The target is the immunity protein Imm1 from Streptosporangiales.

Target sequence: MTADKVLGDAIRAVQRDMEATGLPGRLGFAVPDWDDLGYLRVEYQGQYSGSGLRGEEKHEPVTALVLIADLAQEVIAEQEWRTWPTCPEHSLGLHPKRVDQAALWMCEGAGGHPVAAIGELA

Starting binder sequence: NNLSLTDRADLAILIALVEQGVEAGDPDAALQAAGQTVERRGKSSQEYAELDEALANYKTDDPNVAYLLKQLRAIVRKGQRKAKKEEEARAAQQ

This is the structural model for those sequences.
Amino acid sequence: MTADKVLGDAIRAVQRDMEATGLPGRLGFAVPDWDDLGYLRVEYQGQYSGSGLRGEEKHEPVTALVLIADLAQEVIAEQEWRTWPTCPEHSLGLHPKRVDQAALWMCEGAGGHPVAAIGELA
Amino acid sequence: NNLSLTDRADLAILIALVEQGVEAGDPDAALQAAGQTVERRGKSSQEYAELDEALANYKTDDPNVAYLLKQLRAIVRKGQRKAKKEEEARAAQQ
Repeated sequence: MTADKVLGDAIRAVQRDMEATGLPGRLGFAVPDWDDLGYLRVEYQGQYSGSGLRGEEKHEPVTALVLIADLAQEVIAEQEWRTWPTCPEHSLGLHPKRVDQAALWMCEGAGGHPVAAIGELA
Repeated sequence: NNLSLTDRADLAILIALVEQGVEAGDPDAALQAAGQTVERRGKSSQEYAELDEALANYKTDDPNVAYLLKQLRAIVRKGQRKAKKEEEARAAQQ
């Protein structure tokens, strides 16, 4: 699977979760003019993730999902000063994690539990 | 490390806001208050970098506190980038 397809599938999955949970706006990829190293970053409403994408993460779908979800959370927090997504039961932020062969939104409240696969929030 | 007395007070406030936000189940209120604290201080790029390092070094057993601190660090690093850009603009004007 090409890096473009892996990254595209991952950002679309996180975008679906934004839409399902009512978070406005669109995610994208961009290289900001101020970044001397030229790393591709997640972009949201004119802001860029503080971390860039590196080569190895682009080739594995589960790793890409976790990374893109994490970068989206970073730029949303920078732009909106809010935690997204949150656990519907505990109201705490969800943690993107690899669990075996899946990328999940994990809640760390009350002993920890999965909420949904990334891209499958209701 | 090289935090001033004022910056040590800000660090303590930011940590308290994060811990209270997790305890109350209201992380958004915590990030709003923390962001306002960070944005209104007018710190230099170096002061933001030192604050970010201090936040990175804060130890906690609670994964929800650790995660909310990570989000706060994103806000601090945005402040650092903004301050650096303003400093460079002033230097270029000279």

All structures and binding outcomes here are computed predictions, and none has been measured.

## Step 1: R41 and K59

What do R41->K in helix 2 and K59->P in a loop do for the starting binder?

The pair is predicted to be neutral. Neither position holds a steady contact with the target before or after, although binder K78 loses a hydrogen bond to the backbone of target E78. The starting design remains the parent, the best design so far and the base for the next edit.

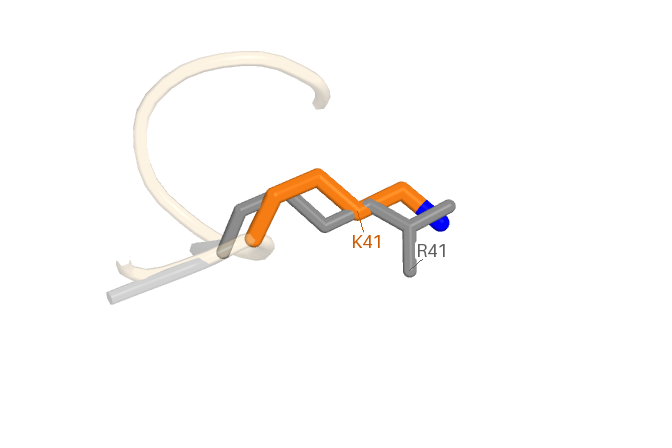
R41->K, with the old side chain gray and the new one orange; target residues, blue in close-ups, are too distant to appear here. Only one of the repeated predictions is pictured each time, with dashes for its possible hydrogen bonds; the text goes by what most predictions agree on, which may be fewer bonds.

## Step 2: A9 and Q71

How does the binder fare with A9->E in helix 1 and Q71->M in helix 4?

It is predicted to bind more tightly and becomes the parent. Q71 packed against target A77 and T83 and hydrogen-bonded to T83. M71 instead lies against target Q73, E74 and A77, while binder D28 gains a hydrogen bond to T83. Flexible, nonpolar methionine may suit this helical surface better. Position 9 makes no steady contact, but neither edit is tested alone.

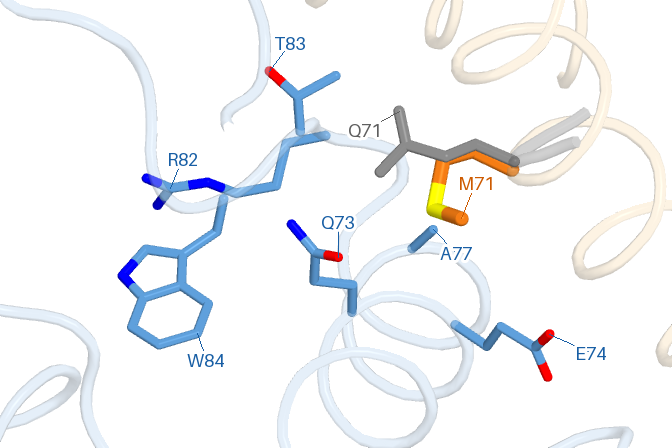
Q71->M beside target Q73, E74, A77 and T83.

## Step 3: D28 and N64

What follows from D28->H in helix 2 together with N64->F in helix 4?

The variant is a much poorer predicted binder and is dropped. H28 still rests against target R82 but lacks the aspartate's hydrogen bonds to T83. F64 trades a hydrogen bond to target H95 for packing against L92, E108 and G109. The lost polar bonds may outweigh the new packing.

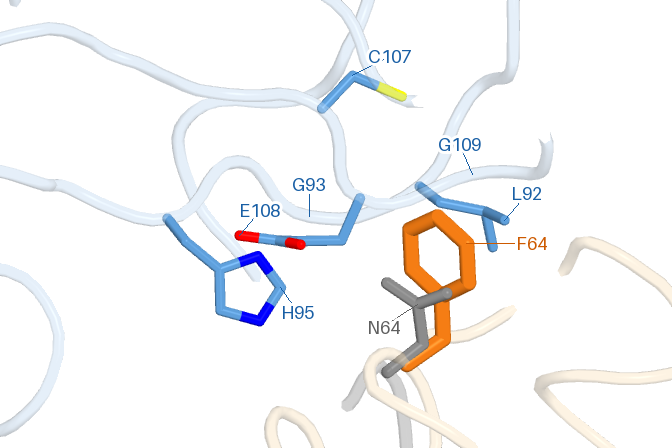
N64->F near target L92, H95, E108 and G109.

## Step 4: G35 and P63

How do G35->V in helix 2 and P63->R in helix 4 compare with the parent?

They underperform in silico and are not kept. V35 packs against target W81, which glycine only grazed, but binder E39 loses its W81 contact and binder Q32 its hydrogen bond to the target E80 backbone. R63 preserves the contact with target E108 while bringing positive charge near target K97. Crowding, repulsion or both could be responsible.

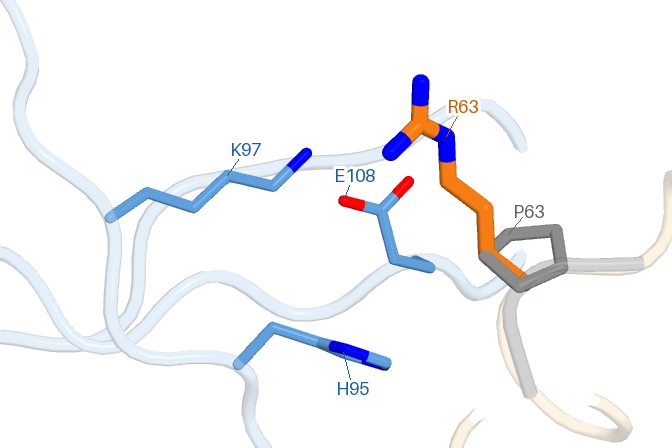
P63->R with target H95, K97 and E108.

## Step 5: I75

What is the effect of I75->Y, alone in helix 4?

The design is predicted to bind far more weakly, so I75 stays. Isoleucine packed against target W81. Tyrosine also reaches A77 and E78 and hydrogen-bonds to the A77 backbone. However, binder P27, L31 and Q32 lose contacts with target T83, W81 and E80, respectively, suggesting that the larger ring displaces helix 2.

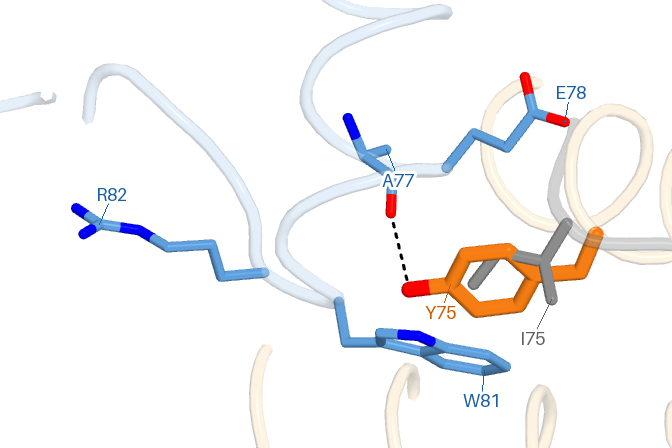
I75->Y among target A77, E78, W81 and R82.

## Step 6: N64 and A74

What happens when helix 4 takes both N64->Q and A74->R?

The pair is predicted to be strongly deleterious and is discarded. In the parent, N64 hydrogen-bonds to target H95 and A74 sits against target E74. The variant cannot be placed reliably on the target, so there are no new contacts to explain the loss.

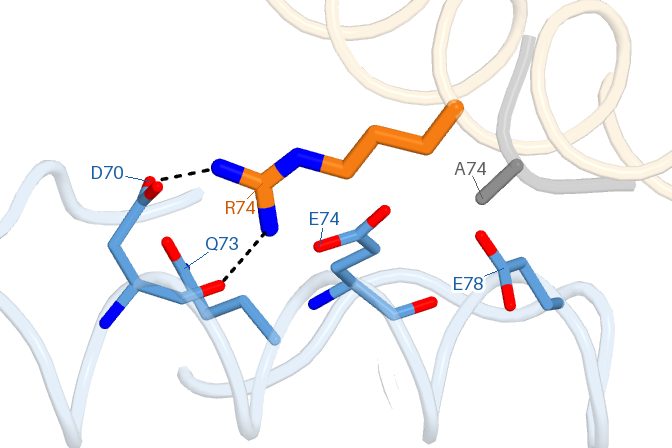
A74->R with target D70, Q73, E74 and E78.

## Step 7: D28 and P63

Where do D28->Y in helix 2 and P63->N in helix 4 leave the design?

It underperforms by a wide margin in silico, and the parent stands. N63 adds a hydrogen bond to the existing contact with target E108, while binder K78 loses touch with target Q47. Y28, like histidine earlier, keeps target R82 but forfeits the hydrogen bonds to T83. That recurring loss suggests the aspartate matters, though neither step isolates it.

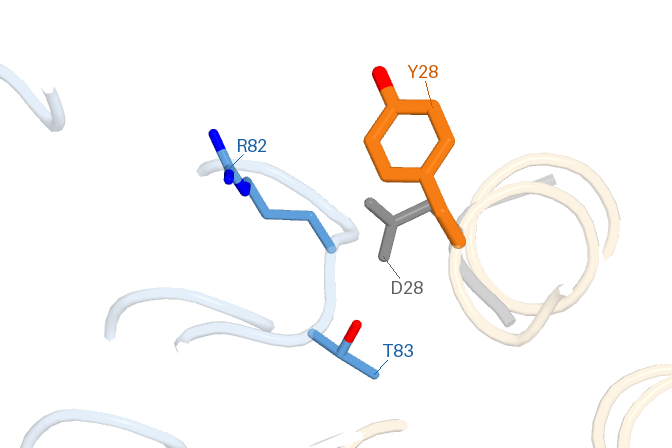
D28->Y beside target R82 and T83.

## Step 8: L31

Does L31->F in helix 2 change predicted binding?

Yes, it gives a poorer predicted binder, and leucine is retained. F31 keeps the contacts with target W81 and R82 and adds A77, and binder Q36 now meets W81. Yet binder P27 leaves target T83, and binder Q32 loses its W81 packing and its bond to the target E80 backbone. The extra bulk appears to unsettle its neighbours.

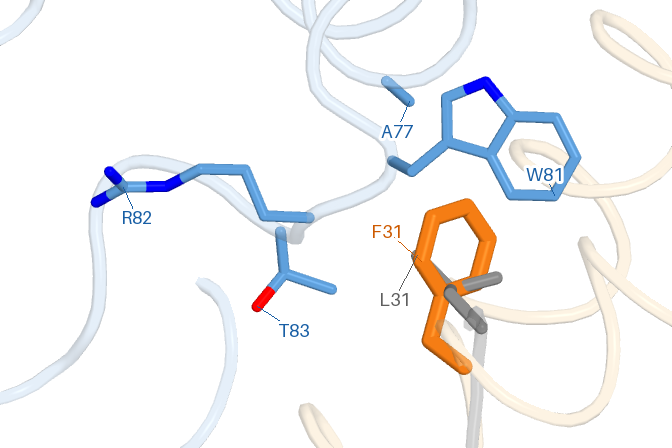
L31->F among target A77, W81, R82 and T83.

## Step 9: Y67 and R81

What comes of pairing Y67->S with R81->L in helix 4?

Together they are predicted to be neutral, leaving the parent unchanged. Y67 hydrogen-bonded to target Q73 and lay against Q73, T83, G93 and H95, whereas serine only brushes H95. L81 keeps the contact with target W34 but loses the salt bridge to E78. The contacts do not explain why these losses are tolerated.

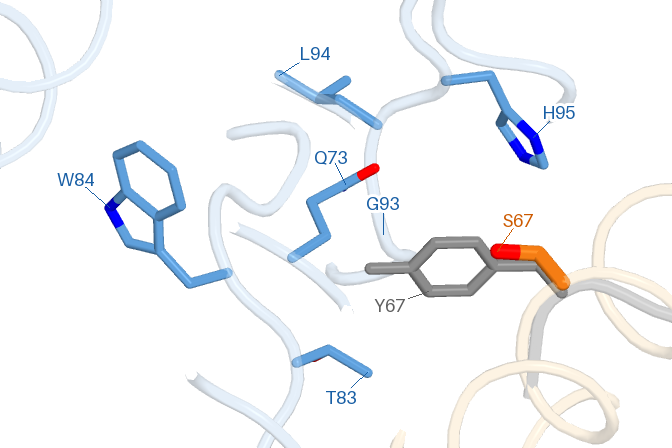
Y67->S with target Q73, T83, G93 and H95.

## Step 10: V22 and E39

How does the design respond to V22->I in helix 1 and E39->Q in helix 2?

It is predicted to bind about as tightly, and neither edit is adopted. Either residue at 22 just skims target L92, and Q39 meets target W81 as glutamate did. That packing seems not to need a charge.

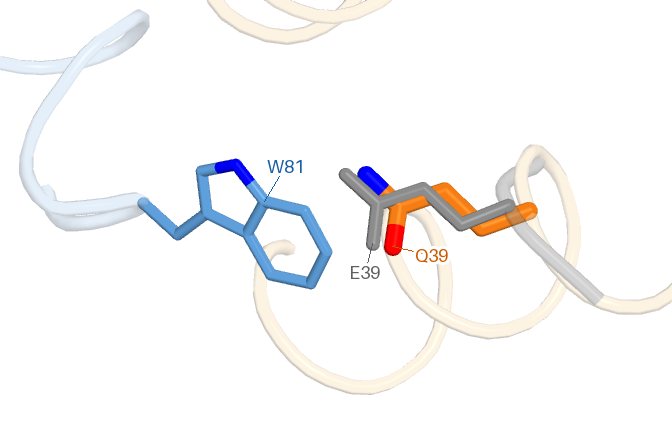
E39->Q next to target W81.

## Step 11: Y67

What does Y67->W in helix 4 do by itself?

It outperforms the parent in silico and is carried forward. Tryptophan covers the same target residues, Q73, T83, G93 and H95, without tyrosine's hydrogen bond to Q73. Binder N64 also loses its bond to H95. The broader ring may fill this patch more fully, though the serine variant suggests that a ring is not essential.

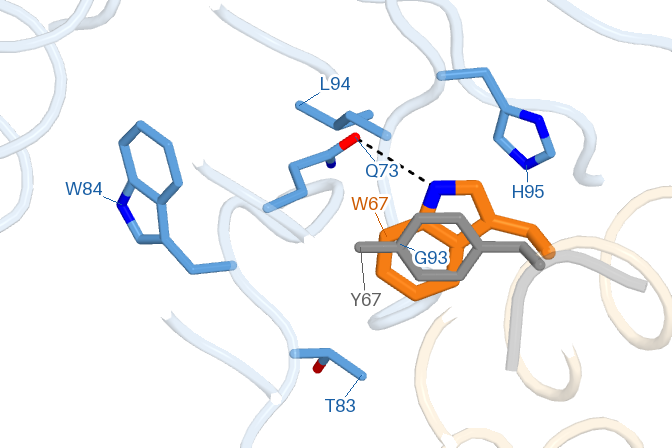
Y67->W against target Q73, T83, G93 and H95.

## Step 12: G25 and N64

How do G25->S in a loop and N64->L in helix 4 fare?

This variant is predicted to bind much more weakly and is set aside. S25 lightly touches target S91 and L92, as glycine did, and now also H90. L64 retains packing against target L92 and E108, but its side chain cannot make asparagine's hydrogen bond to the E108 backbone. Losing that bond, or glycine's backbone freedom, may be the cause.

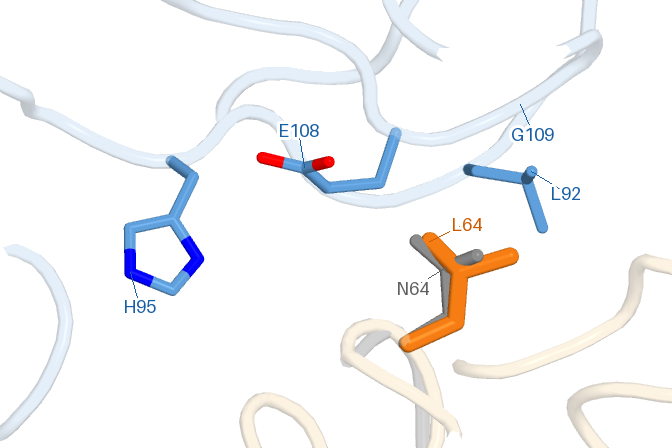
N64->L near target L92, H95, E108 and G109.

## Step 13: E39 and A74

What if E39->Q in helix 2 comes with A74->L in helix 4?

The result is a far poorer predicted binder, so the parent stays. Q39 still meets target W81. A74 touched target E74 and E78, but leucine touches only E74. Binder R77 also loses its salt bridge to target E74, and binder M71 its contact with target Q73. Since E39->Q was tolerated in step 10, bulk at binder position 74 is the likelier cause.

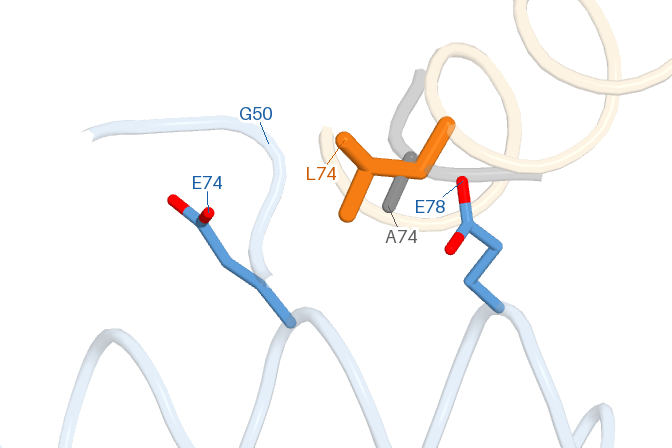
A74->L with target G50, E74 and E78.

## Step 14: A34 and K59

What results from A34->G in helix 2 plus the loop edit K59->P?

The combination is predicted to be beneficial and becomes the parent. Neither position steadily touches the target before or after, so contacts do not explain the gain. K59->P was part of a neutral pair in step 1, which hints at a role for G34 without establishing one.

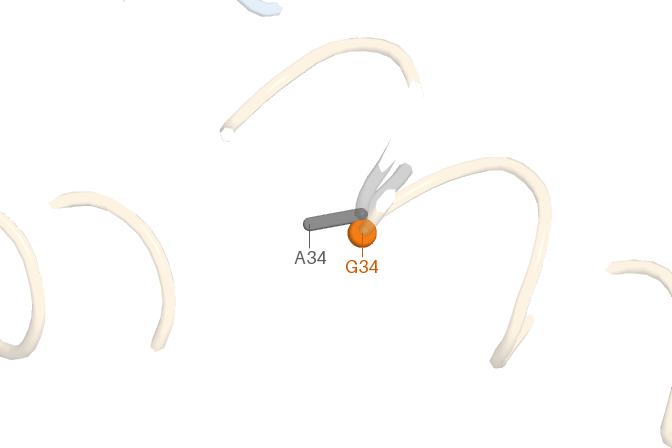
A34->G, with no target residue near enough to draw.

## Step 15: G25 and L68

What do the loop edit G25->H and L68->H in helix 4 bring?

They are predicted to be highly deleterious and are not kept. In the parent, G25 grazes target H90, S91 and L92, and L68 grazes target T83. No dependable binding arrangement emerges for the variant. Histidine might disturb the loop or the helix packing, but there are no contacts to check this against.

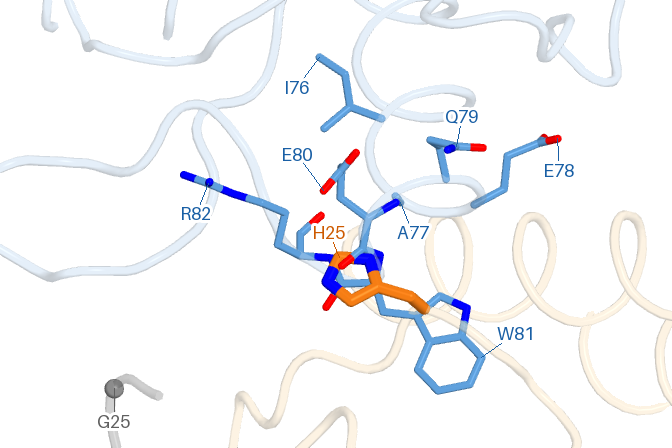
G25->H, with the variant overlaid on the parent's pose and target I76 through R82 drawn.

## Step 16: L68 and R81

How does the binder do with L68->N and R81->M in helix 4?

It greatly underperforms in silico, and the parent is retained. N68 remains at the fringe of target T83. M81 gives up arginine's contact with target W34 and salt bridge to E78, and binder A74 leaves target E74. The bridge was dispensable in step 9, so lost packing or a polar residue at 68 seems more likely to matter.

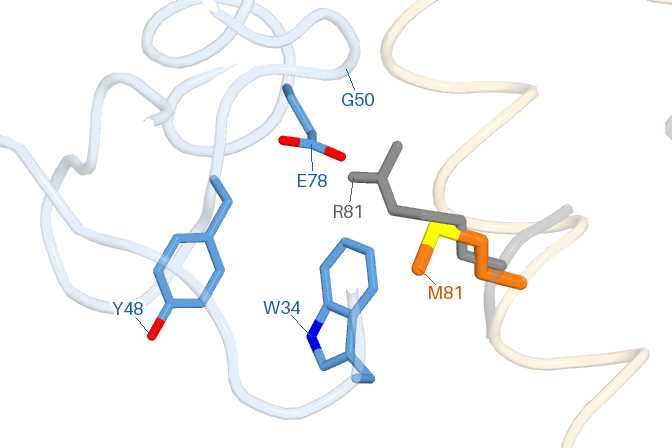
R81->M with target W34, Y48, G50 and E78.

## Step 17: K70 and K78

What is the outcome of K70->R with K78->Q in helix 4?

Predicted binding is about the same, and the parent stays. R70 preserves lysine's salt bridge to target D70. Q78 still lies against target E78, exchanging a hydrogen bond to Q79 for one to the E78 backbone. These similar interactions plausibly balance out.

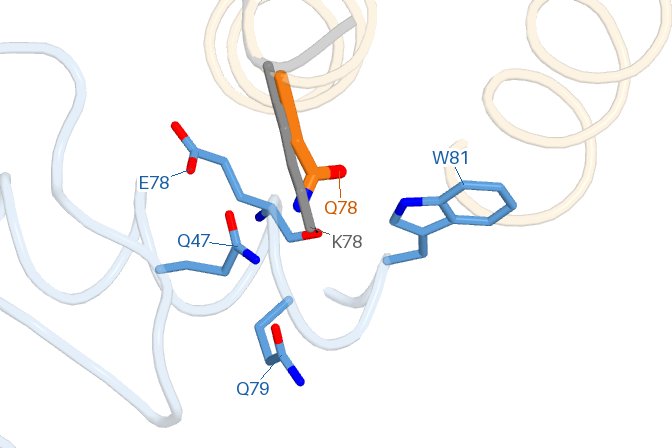
K78->Q among target Q47, E78, Q79 and W81.

## The resulting design

The overall best is the design from step 14, carrying A9->E, A34->G, K59->P, Y67->W and Q71->M. It is a far better predicted binder than the start, with a confidently modelled interface.

Final sequence: NNLSLTDREDLAILIALVEQGVEAGDPDAALQAGGQTVERRGKSSQEYAELDEALANYPTDDPNVAWLLKMLRAIVRKGQRKAKKEEEARAAQQ

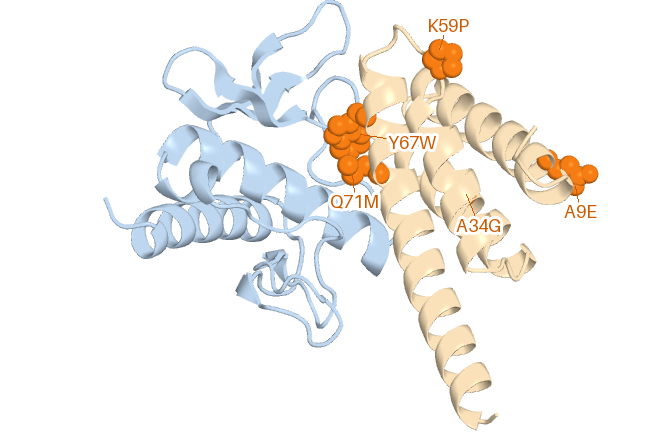
The final complex, with the target pale blue, the binder pale orange and side chains that differ from the start as orange spheres.

## What this target wants

The predictions favor an interface carried by binder helices 2 and 4. On helix 2, they favor D28 for hydrogen bonding to target T83, aliphatic L31 against target W81 through T83, and polar Q32 at the backbone of target E80 and W81.

On helix 4, they favor a broad aromatic W67, flexible nonpolar M71, small A74 and aliphatic I75. Small, polar N64 also appears preferred, though it was only replaced alongside other edits. Binder K70, R77 and R81 pair with acidic target D70, E74 and E78. Arginine also serves at 70, and at 81 packing against target W34 may matter more than charge.

The predictions disfavor aromatic rings at binder positions 31 and 75, where added contacts come at their neighbours' expense. Paired edits also argue, less directly, against enlarging A74 or replacing G25, D28, P63 or L68.